The binder, a nanobody, covers a mostly helical surface of a PqqD family protein from Eubacteriales, where aromatic and aliphatic side chains lie among charged ones and the target's N-terminus comes close. Every structure here is a model, and every effect on binding comes from calculation rather than experiment.

Target sequence: MHMPNCFYIDGVKSLIFRQEENCYITFDPINLEFIRLNYIGAEILYCISLNMSYDKMVDYFIEKYCIESDIVKKDIIQFLDGYSCNVLIQEKLSELNFNTILGINI

Starting nanobody: EVQLVESGGGLVQAGGSLRLSCAASGSISSILLMGWYRQAPGKQRVVVASIDGDGDTYYSNSVKGRFTISRDNAKNTVYLQMNSLKPEDTAVYYCWLWDSDNDKYWGQGTQVTVSS

A model of the two together, with the target as the first chain:
């Protein structure tokens, strides 16, 4: 996927992501600090900004990176669990079927 | 709205080469990702290779070093150069495409048969 220089997640105007070299920078309004996201973490959030559901995202990453489904699912869960602003996008994650990740075996 | 047409399949002896083509036509907005998967009889489909809009390429471990994916953006066509073919490469090869609207399209497939 061609990643844009800048993107944001709908309904949360304070979450803007700007490319800087091989990473993305965003402001964390909870901890009042800038966060550096690696390319894959930013790609996950960009897919969310495009309203890509969890199941579509898993398929996309399997096909793009030619990797196993279980590895993709683990990586998405680990990123979202570790993303400090995930609480600010919880409603969006629920709409895209991410909130049931621990309860859903795909 | 988008049609994918594969070509270039056939019968080849082990160690030989084939080049597959997949032309995309129709109402194509922007192509985010194109690639190939294959399905052998009685088996699940397996991802083979992908190429994104920036030209970055990815391969499954079973084909790395033997297969090369490329694209011609002017023709909306993706190619798979298959070298050093082995009998385990025998399958129907399908091309696929993800567009900028998060829609996925698949071709009808082309048979590749590698004899010993």
């Amino acid at each position: 996927m061609h990643m844009p220089n800048c993107f944001y997640i709908d309904g949360v105007k304070s979450l803007i992501f700007r490319q800087e070299e091989n990473c993305y920078i965003t402001f964390d309004p909870i901890n009042l600090e800038f966060i550096r996201l690696n390319y894959i973490g930013a790609e996950i959030l960009y897919c969310i900004s495009l309203n890509m559901s969890y199941d579509k995202m898993v398929d996309y990453f399997i096909e793009k990176y030619c990797i196993e489904s279980d590895i993709v699912k683990k990586d998405i869960i680990q990123f979202l669990d570790g993303y400090s602003c995930n609480v600010l996008i919880q409603e969006k994650l629920s709409e895209l079927n991410f909130n049931t990740i621990l309860g859903i075996n795909i | 709205e988008v049609q994918l047409v594969e070509s270039g399949g056939g019968l080849v002896q082990a160690g030989g080469s084939l080049r597959l083509s997949c032309a995309a036509s129709g109402s194509i907005s922007s192509i985010l990702l194109m690639g190939w998967y294959r399905q052998a009889p009685g088996k699940q489909r397996v991802v083979v290779a992908s190429i994104d809009g920036d030209g970055d390429t990815y391969y499954s471990n079973s084909v790395k070093g033997r297969f090369t994916i490329s694209r011609d953006n002017a023709k909306n066509t993706v190619y798979l150069q298959m070298n050093s073919l082995k009998p385990e490469d025998t399958a129907v090869y399908y091309c696929w495409l993800w567009d900028s609207d998060n829609d996925k399209y698949w071709g009808q497939g082309t048979q590749v048969t590698v004899s010993s």

Numbering is sequential along each chain, not by an antibody scheme. Each variant changes the binder and is compared with the incumbent, the best design so far.

## Variant 1: position 102

Tyrosine goes in place of Asn102, a CDR3 residue that hydrogen-bonds to the backbone of target Leu50 and, through its own backbone, to target Lys56.

Predicted affinity is higher, and this becomes the incumbent. Tyr102 keeps the Lys56 bond and packs against target Leu50, Met52 and Tyr60, while binder Leu32 also reaches Tyr60. A broad ring probably covers this hydrophobic patch better than a small amide.

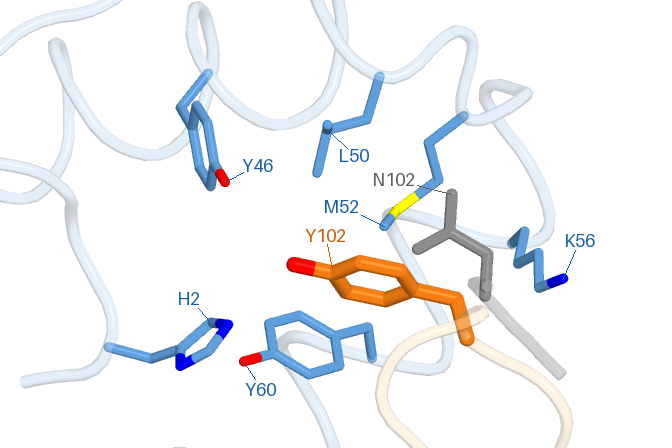
Tyrosine (orange, new) in place of Asn102 (gray, old), with target Leu50, Met52, Lys56 and Tyr60 in blue. Each close-up shows one of several predicted models, with close polar atoms joined by dashes; some don't hold up in repeat predictions, and the text doesn't count them.

## Variant 2: positions 50 and 59

In CDR2, asparagine replaces Ser50 and leucine replaces Tyr59. The serine rests against target Lys64 and hydrogen-bonds to its backbone; the tyrosine grazes target Cys66.

The pair lowers predicted affinity and is dropped. Asn50 adds a bond to the backbone of target Glu63, but Leu59 has no lasting contact, and binder Leu33, Tyr58 and Lys104 each lose packing. Either change could be responsible.

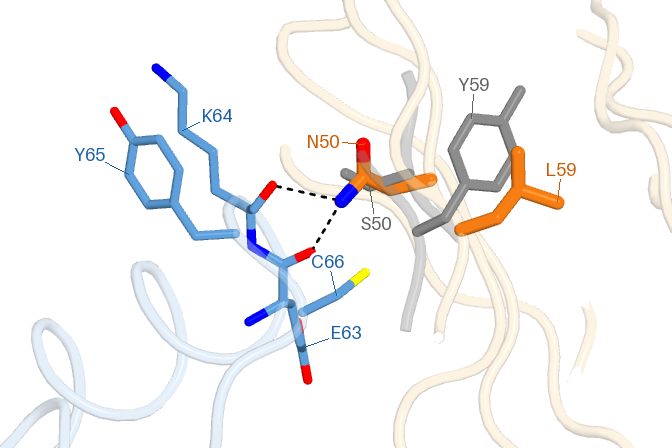
Asparagine at 50 and leucine at 59, with target Glu63 to Cys66.

## Variant 3: position 50

Threonine alone goes in place of Ser50, the backbone partner of target Lys64.

Predicted affinity is lower, so serine stays. The hydrogen bond shifts to the backbone of target Glu63, and binder Tyr58 lets go of Lys64. That one methyl group matters suggests a cramped site.

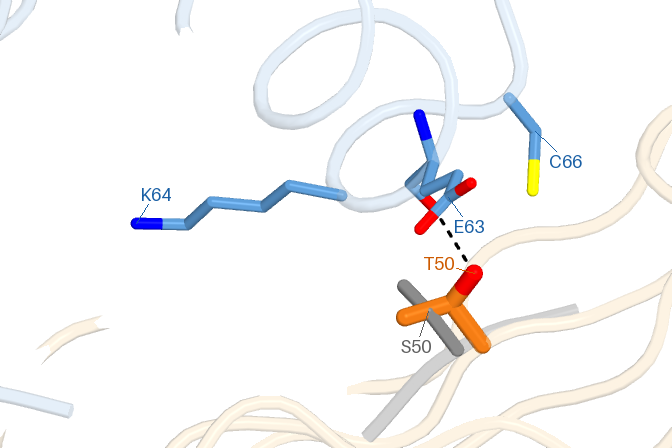
Threonine in place of Ser50, with target Glu63, Lys64 and Cys66.

## Variant 4: position 102

Phenylalanine in place of Tyr102 removes the hydroxyl from the ring lying on target Leu50, Met52 and Tyr60.

Predicted affinity is about the same, and tyrosine remains. Phe102 trades target Tyr60 for Met1. Binder Asp52 gains a salt bridge to target Lys64, while binder Leu32 and Val47 lose some packing. The ring seems to matter more than its hydroxyl.

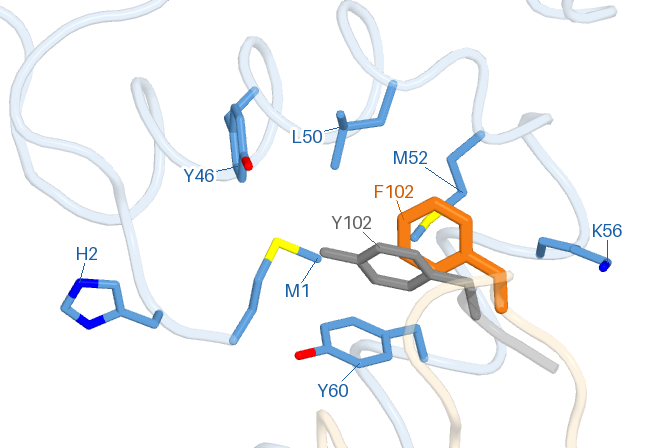
Phenylalanine in place of Tyr102, with target Met1, Leu50, Met52 and Tyr60.

## Variant 5: positions 58, 96 and 103

Tryptophan replaces Tyr58, which lies on target Lys64 and Tyr65. In CDR3, histidine replaces Trp96, which leans on target Glu63, and valine replaces Asp103, which forms a salt bridge with target Lys56.

The incumbent stands, with predicted affinity essentially unchanged. Trp58 extends to target Cys66 and His96 hydrogen-bonds to Glu63, but Val103 only brushes Lys56. The gains may offset the lost bridge.

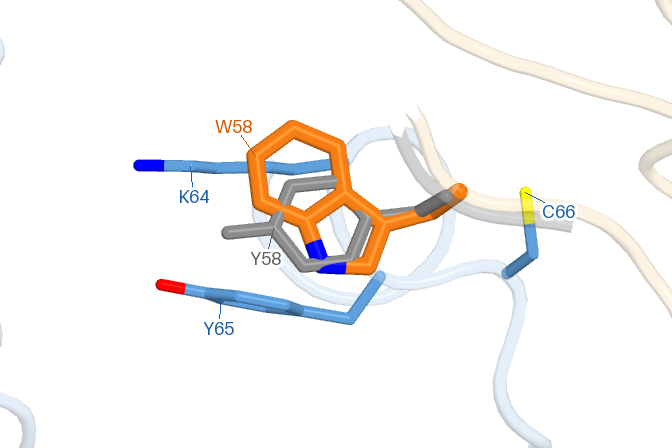
Tryptophan in place of Tyr58, with target Lys64, Tyr65 and Cys66.

## Variant 6: positions 33 and 96

Arginine goes in place of Leu33, which sits in CDR1 against target Tyr60 and Lys64. Phenylalanine goes in place of Trp96, beside target Glu63.

Predicted affinity is far lower, and both are discarded. The model cannot place the binder reliably, so contacts offer no explanation. A positive charge beside Lys64 is a plausible but untested cause.

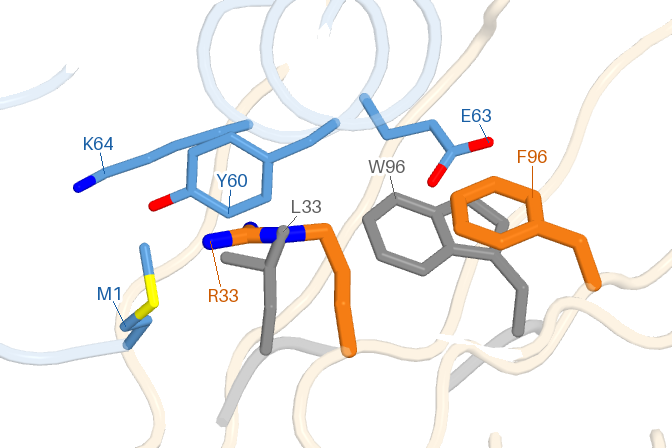
Arginine at 33 and phenylalanine at 96, with target Tyr60, Glu63 and Lys64.

## Variant 7: position 33

Phenylalanine replaces Leu33, the residue packed against target Tyr60 and Lys64.

Predicted affinity holds level, and leucine is kept. Phe33 retains both contacts and adds target Glu63, but binder Leu32 loses Tyr60 and binder Tyr58 loses Lys64. A larger nonpolar group apparently fits at its neighbors' expense.

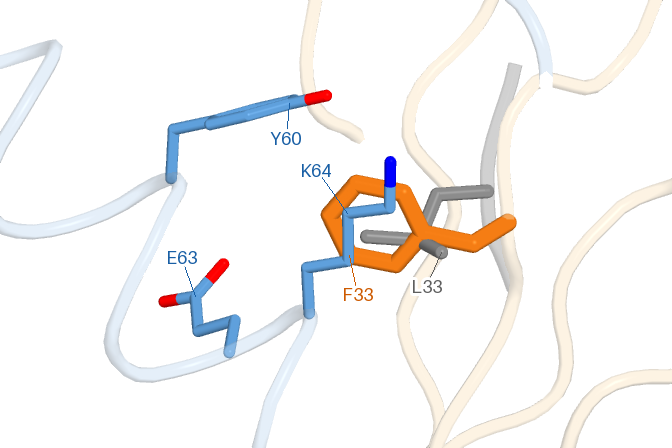
Phenylalanine in place of Leu33, with target Tyr60, Glu63 and Lys64.

## Variant 8: positions 53 and 101

Serine goes in place of Gly53 in CDR2, and glycine in place of Asp101 in CDR3. Neither original residue touches the target consistently.

Together they give higher predicted affinity and a new incumbent. Ser53 just brushes target His2, and Gly101 stays out of contact. Binder Tyr102 gains target Cys47, while binder Tyr37 loses its hold on target Glu63. These contacts hardly explain the gain; altered loop flexibility may contribute.

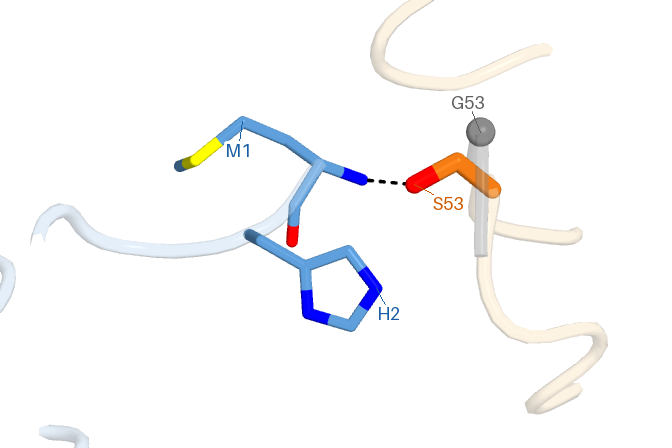
Serine in place of Gly53, with target Met1 and His2.

## Variant 9: positions 50, 54 and 58

Lysine replaces Ser50, which bonds to the backbone of target Lys64. Leucine replaces Asp54, which skims target Met1 and His2, and phenylalanine replaces Tyr58, which lies on target Tyr65.

The result is much lower predicted affinity, and nothing is kept. No dependable binding arrangement emerges to show why. A long cation at the seemingly cramped position 50 is one suspect.

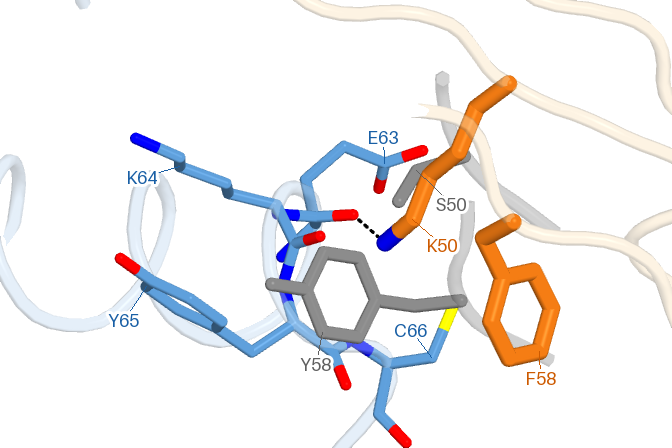
Lysine at 50 and phenylalanine at 58, with target Glu63 to Cys66.

## Variant 10: positions 32, 50 and 53

Methionine goes in place of Leu32, a CDR1 contact of target Tyr60. Arginine replaces Ser50, against target Lys64, and aspartate replaces Ser53, at the edge of target His2.

Predicted affinity is lower, leaving the incumbent in place. Met32 adds His2, Asp53 loses it, and Arg50 bonds to the backbone of target Glu63 and Lys64 while reaching Cys66. Despite other new contacts, binder framework residue Val47 loses target Ile62, Glu63 and Cys66. Arginine may crowd it away, though the changes are not separated.

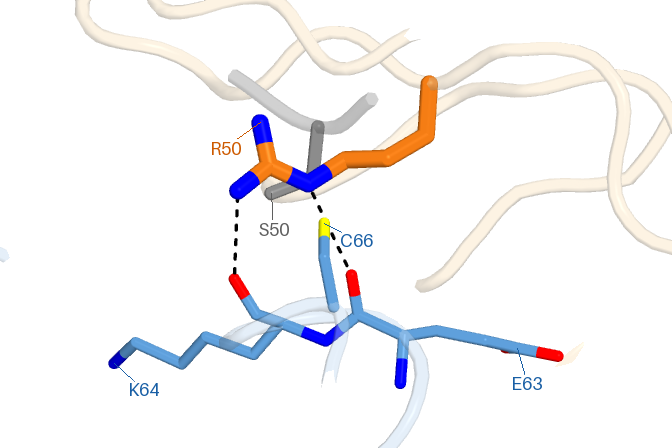
Arginine in place of Ser50, with target Glu63, Lys64 and Cys66.

## Variant 11: position 103

Glutamate in place of Asp103 lengthens the acid paired with target Lys56.

Predicted affinity shows no real change, so it is not adopted. The salt bridge persists, and binder Tyr102 picks up target Tyr46. The flexible lysine can presumably meet either acid.

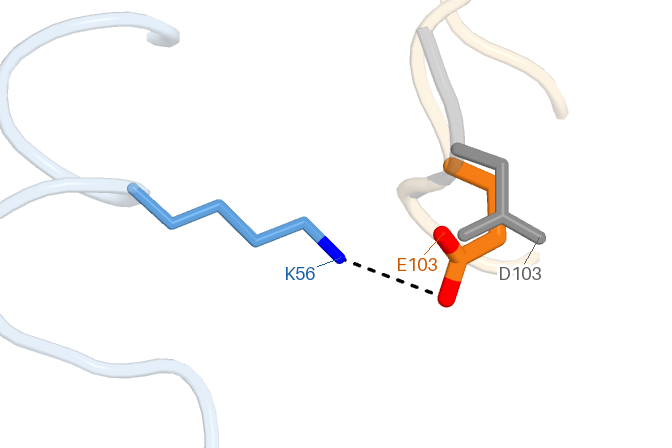
Glutamate in place of Asp103, with target Lys56.

## Variant 12: positions 32, 100 and 103

Isoleucine replaces Leu32, on target Tyr60. Glutamate replaces both Ser100, which has no stable target contact, and Asp103, the partner of target Lys56.

Predicted affinity is higher, and all three enter the incumbent. Ile32 touches target His2 as well as Tyr60, Glu100 stays clear of the target, Glu103 keeps the bridge, and binder Tyr102 again reaches target Tyr46. Since Glu103 alone makes no difference, the gain probably involves Ile32's wider packing, Glu100, or the combination.

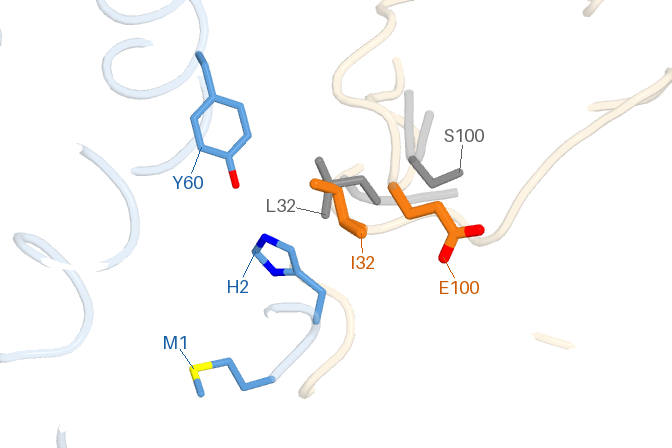
Isoleucine at 32 and glutamate at 100, with target Met1, His2 and Tyr60.

## Variant 13: positions 33 and 98

Glutamine goes in place of Leu33, against target Tyr60 and Lys64. Isoleucine goes in place of Trp98, whose CDR3 ring spans target Lys56, Asp59 and Tyr60 and hydrogen-bonds to Glu63.

Far lower predicted affinity rules out the pair, and the binder's placement becomes too uncertain to read contacts. Both changes remove nonpolar surface from Tyr60, and isoleucine cannot supply the indole's hydrogen bond, so either may hurt.

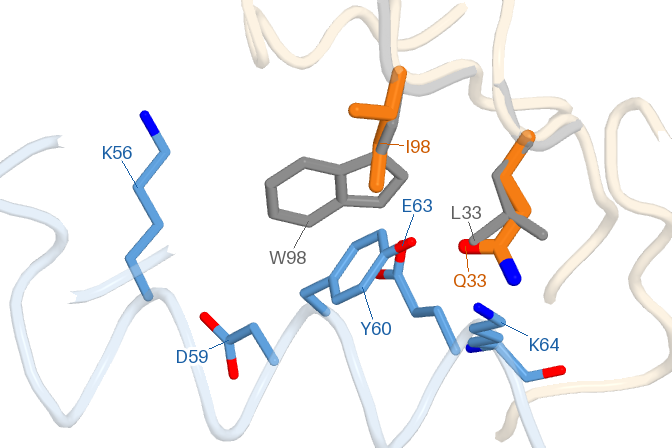
Isoleucine at 98 and glutamine at 33, laid onto the earlier design's pose, with target Lys56, Asp59, Tyr60, Glu63 and Lys64.

## Variant 14: positions 33 and 102

Glutamine replaces Leu33, on target Tyr60 and Lys64, and glutamate replaces Tyr102. In the incumbent, this tyrosine packs against target Tyr46, Cys47, Leu50, Met52 and Tyr60 and hydrogen-bonds to target His2, Glu43 and Lys56.

Predicted affinity is much lower; neither is retained. Gln33 keeps only Lys64, Glu102 has just a salt bridge to Lys56, and binder Ile32 slips from His2 and Tyr60 to target Met1. An ion pair seems poor compensation for so much lost packing.

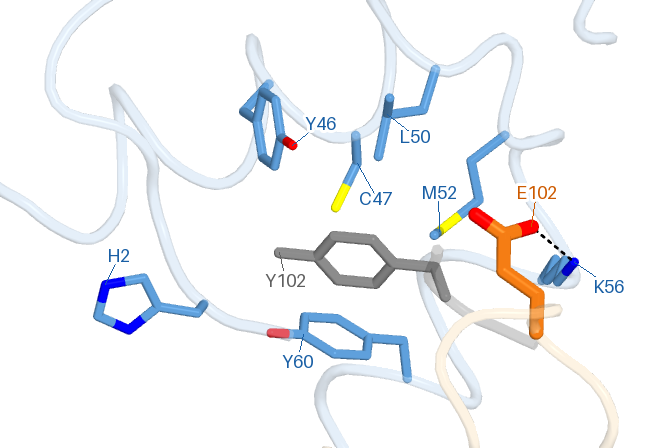
Glutamate in place of Tyr102, with target Tyr46, Cys47, Leu50, Met52, Lys56 and Tyr60.

## Variant 15: positions 32 and 33

Threonine goes in place of Ile32, which touches target His2 and Tyr60, and tyrosine in place of Leu33, which touches target Tyr60 and Lys64.

This variant has far lower predicted affinity and is set aside. Tyr33 adds His2 and a hydrogen bond to Lys64, but Thr32 disengages. Binder Asp54 loses its bond to target Met1, and binder Tyr102 its bonds to target His2 and Glu43. Because phenylalanine is tolerated at 33, the added hydroxyl or the smaller, polar residue at 32 may be responsible.

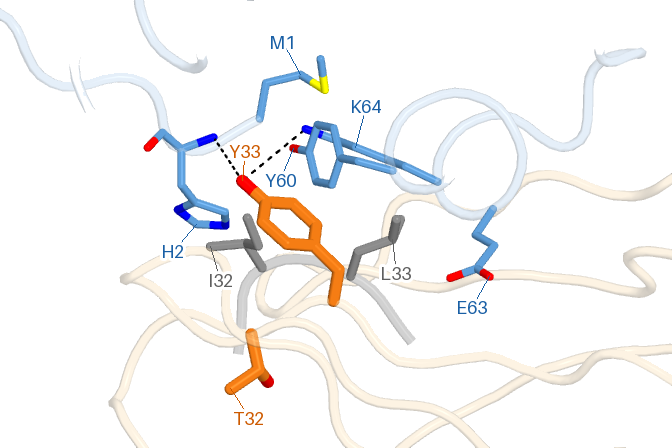
Tyrosine at 33 and threonine at 32, with target Met1, His2, Tyr60 and Lys64.

## Variant 16: positions 33 and 58

Arginine replaces Leu33, on target Tyr60 and Lys64, and phenylalanine replaces Tyr58, on target Tyr65 and Cys66.

The incumbent stays, as predicted affinity is much lower. Arg33 leaves Tyr60 and brings its positive charge close to Lys64, while Phe58 exchanges Cys66 for Lys64. Binder Ile32 and Tyr102 both lose target His2. Repulsion is a likely contributor and would also fit variant 6, although arginine is never tested alone.

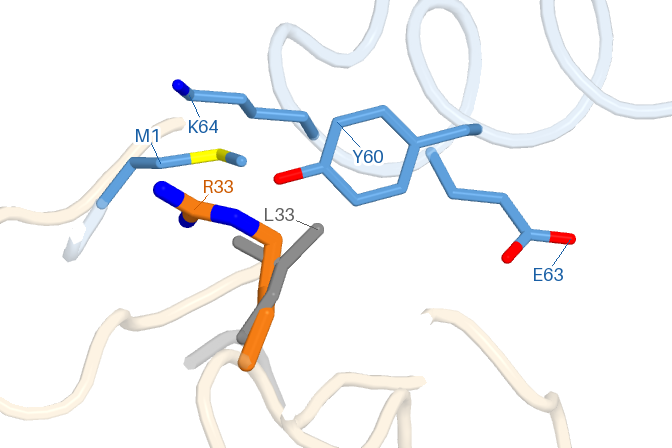
Arginine in place of Leu33, with target Tyr60, Glu63 and Lys64.

## Variant 17: positions 53, 59 and 102

Tryptophan replaces Ser53 and leucine replaces Tyr59, residues that only graze target His2 and Cys66, respectively. Valine replaces Tyr102, the ring covering the patch around target Leu50.

Predicted affinity is far lower, and the changes are rejected. Trp53 finds no lasting contact and Leu59 remains marginal. Val102 keeps only target Leu50, Met52 and the backbone bond to Lys56, and binder Ile32 loses His2 and Tyr60. Valine is probably too small for the patch, though its companions may share the cost.

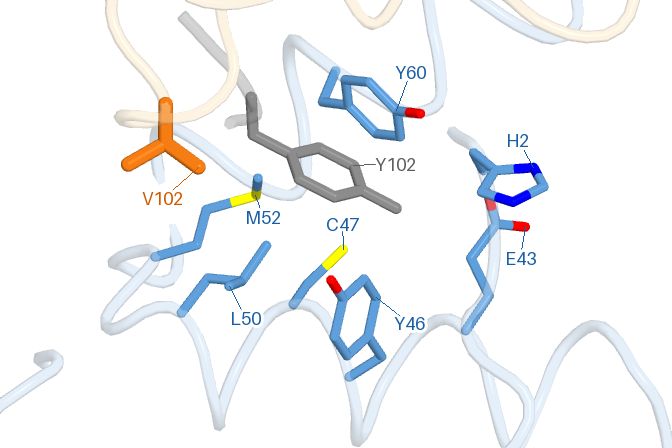
Valine in place of Tyr102, with target Tyr46, Cys47, Leu50, Met52 and Tyr60.

## The resulting design

The best design is variant 12, carrying Ile32, Ser53, Glu100, Gly101, Tyr102 and Glu103. Its interface is modelled with confidence, and its predicted affinity is far higher than the starting nanobody's.

Final sequence: EVQLVESGGGLVQAGGSLRLSCAASGSISSIILMGWYRQAPGKQRVVVASIDSDGDTYYSNSVKGRFTISRDNAKNTVYLQMNSLKPEDTAVYYCWLWDEGYEKYWGQGTQVTVSS

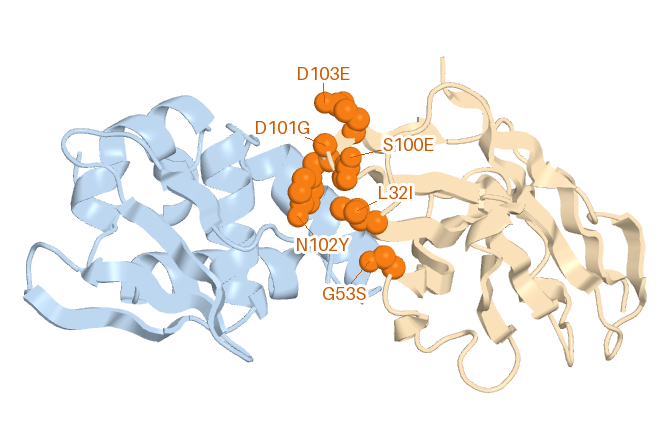
The final complex, with the target pale blue, the binder pale orange and side chains differing from the start as orange spheres.

The predictions favor nonpolar cover around target Tyr60. The clearest preference is an aromatic ring, tyrosine or phenylalanine, at binder position 102, over target Leu50 and Met52. Hydrophobic residues at binder positions 32 and 33 and tryptophan at 98 complete that cover, although their importance is inferred mostly from combined changes.

Along target Glu63 to Cys66, the models favor a small serine at binder position 50 to bond with the backbone, flanked by binder Val47 and an aromatic residue at 58. Binder Trp96 and Lys104 meet target Glu63, and either acid at binder position 103 pairs with target Lys56.

The predictions argue against enlarging binder position 50, placing polar groups and especially positive charge at 33, or giving up the rings at 98 and 102. On this surface, a new hydrogen bond or salt bridge seldom appears to repay lost packing.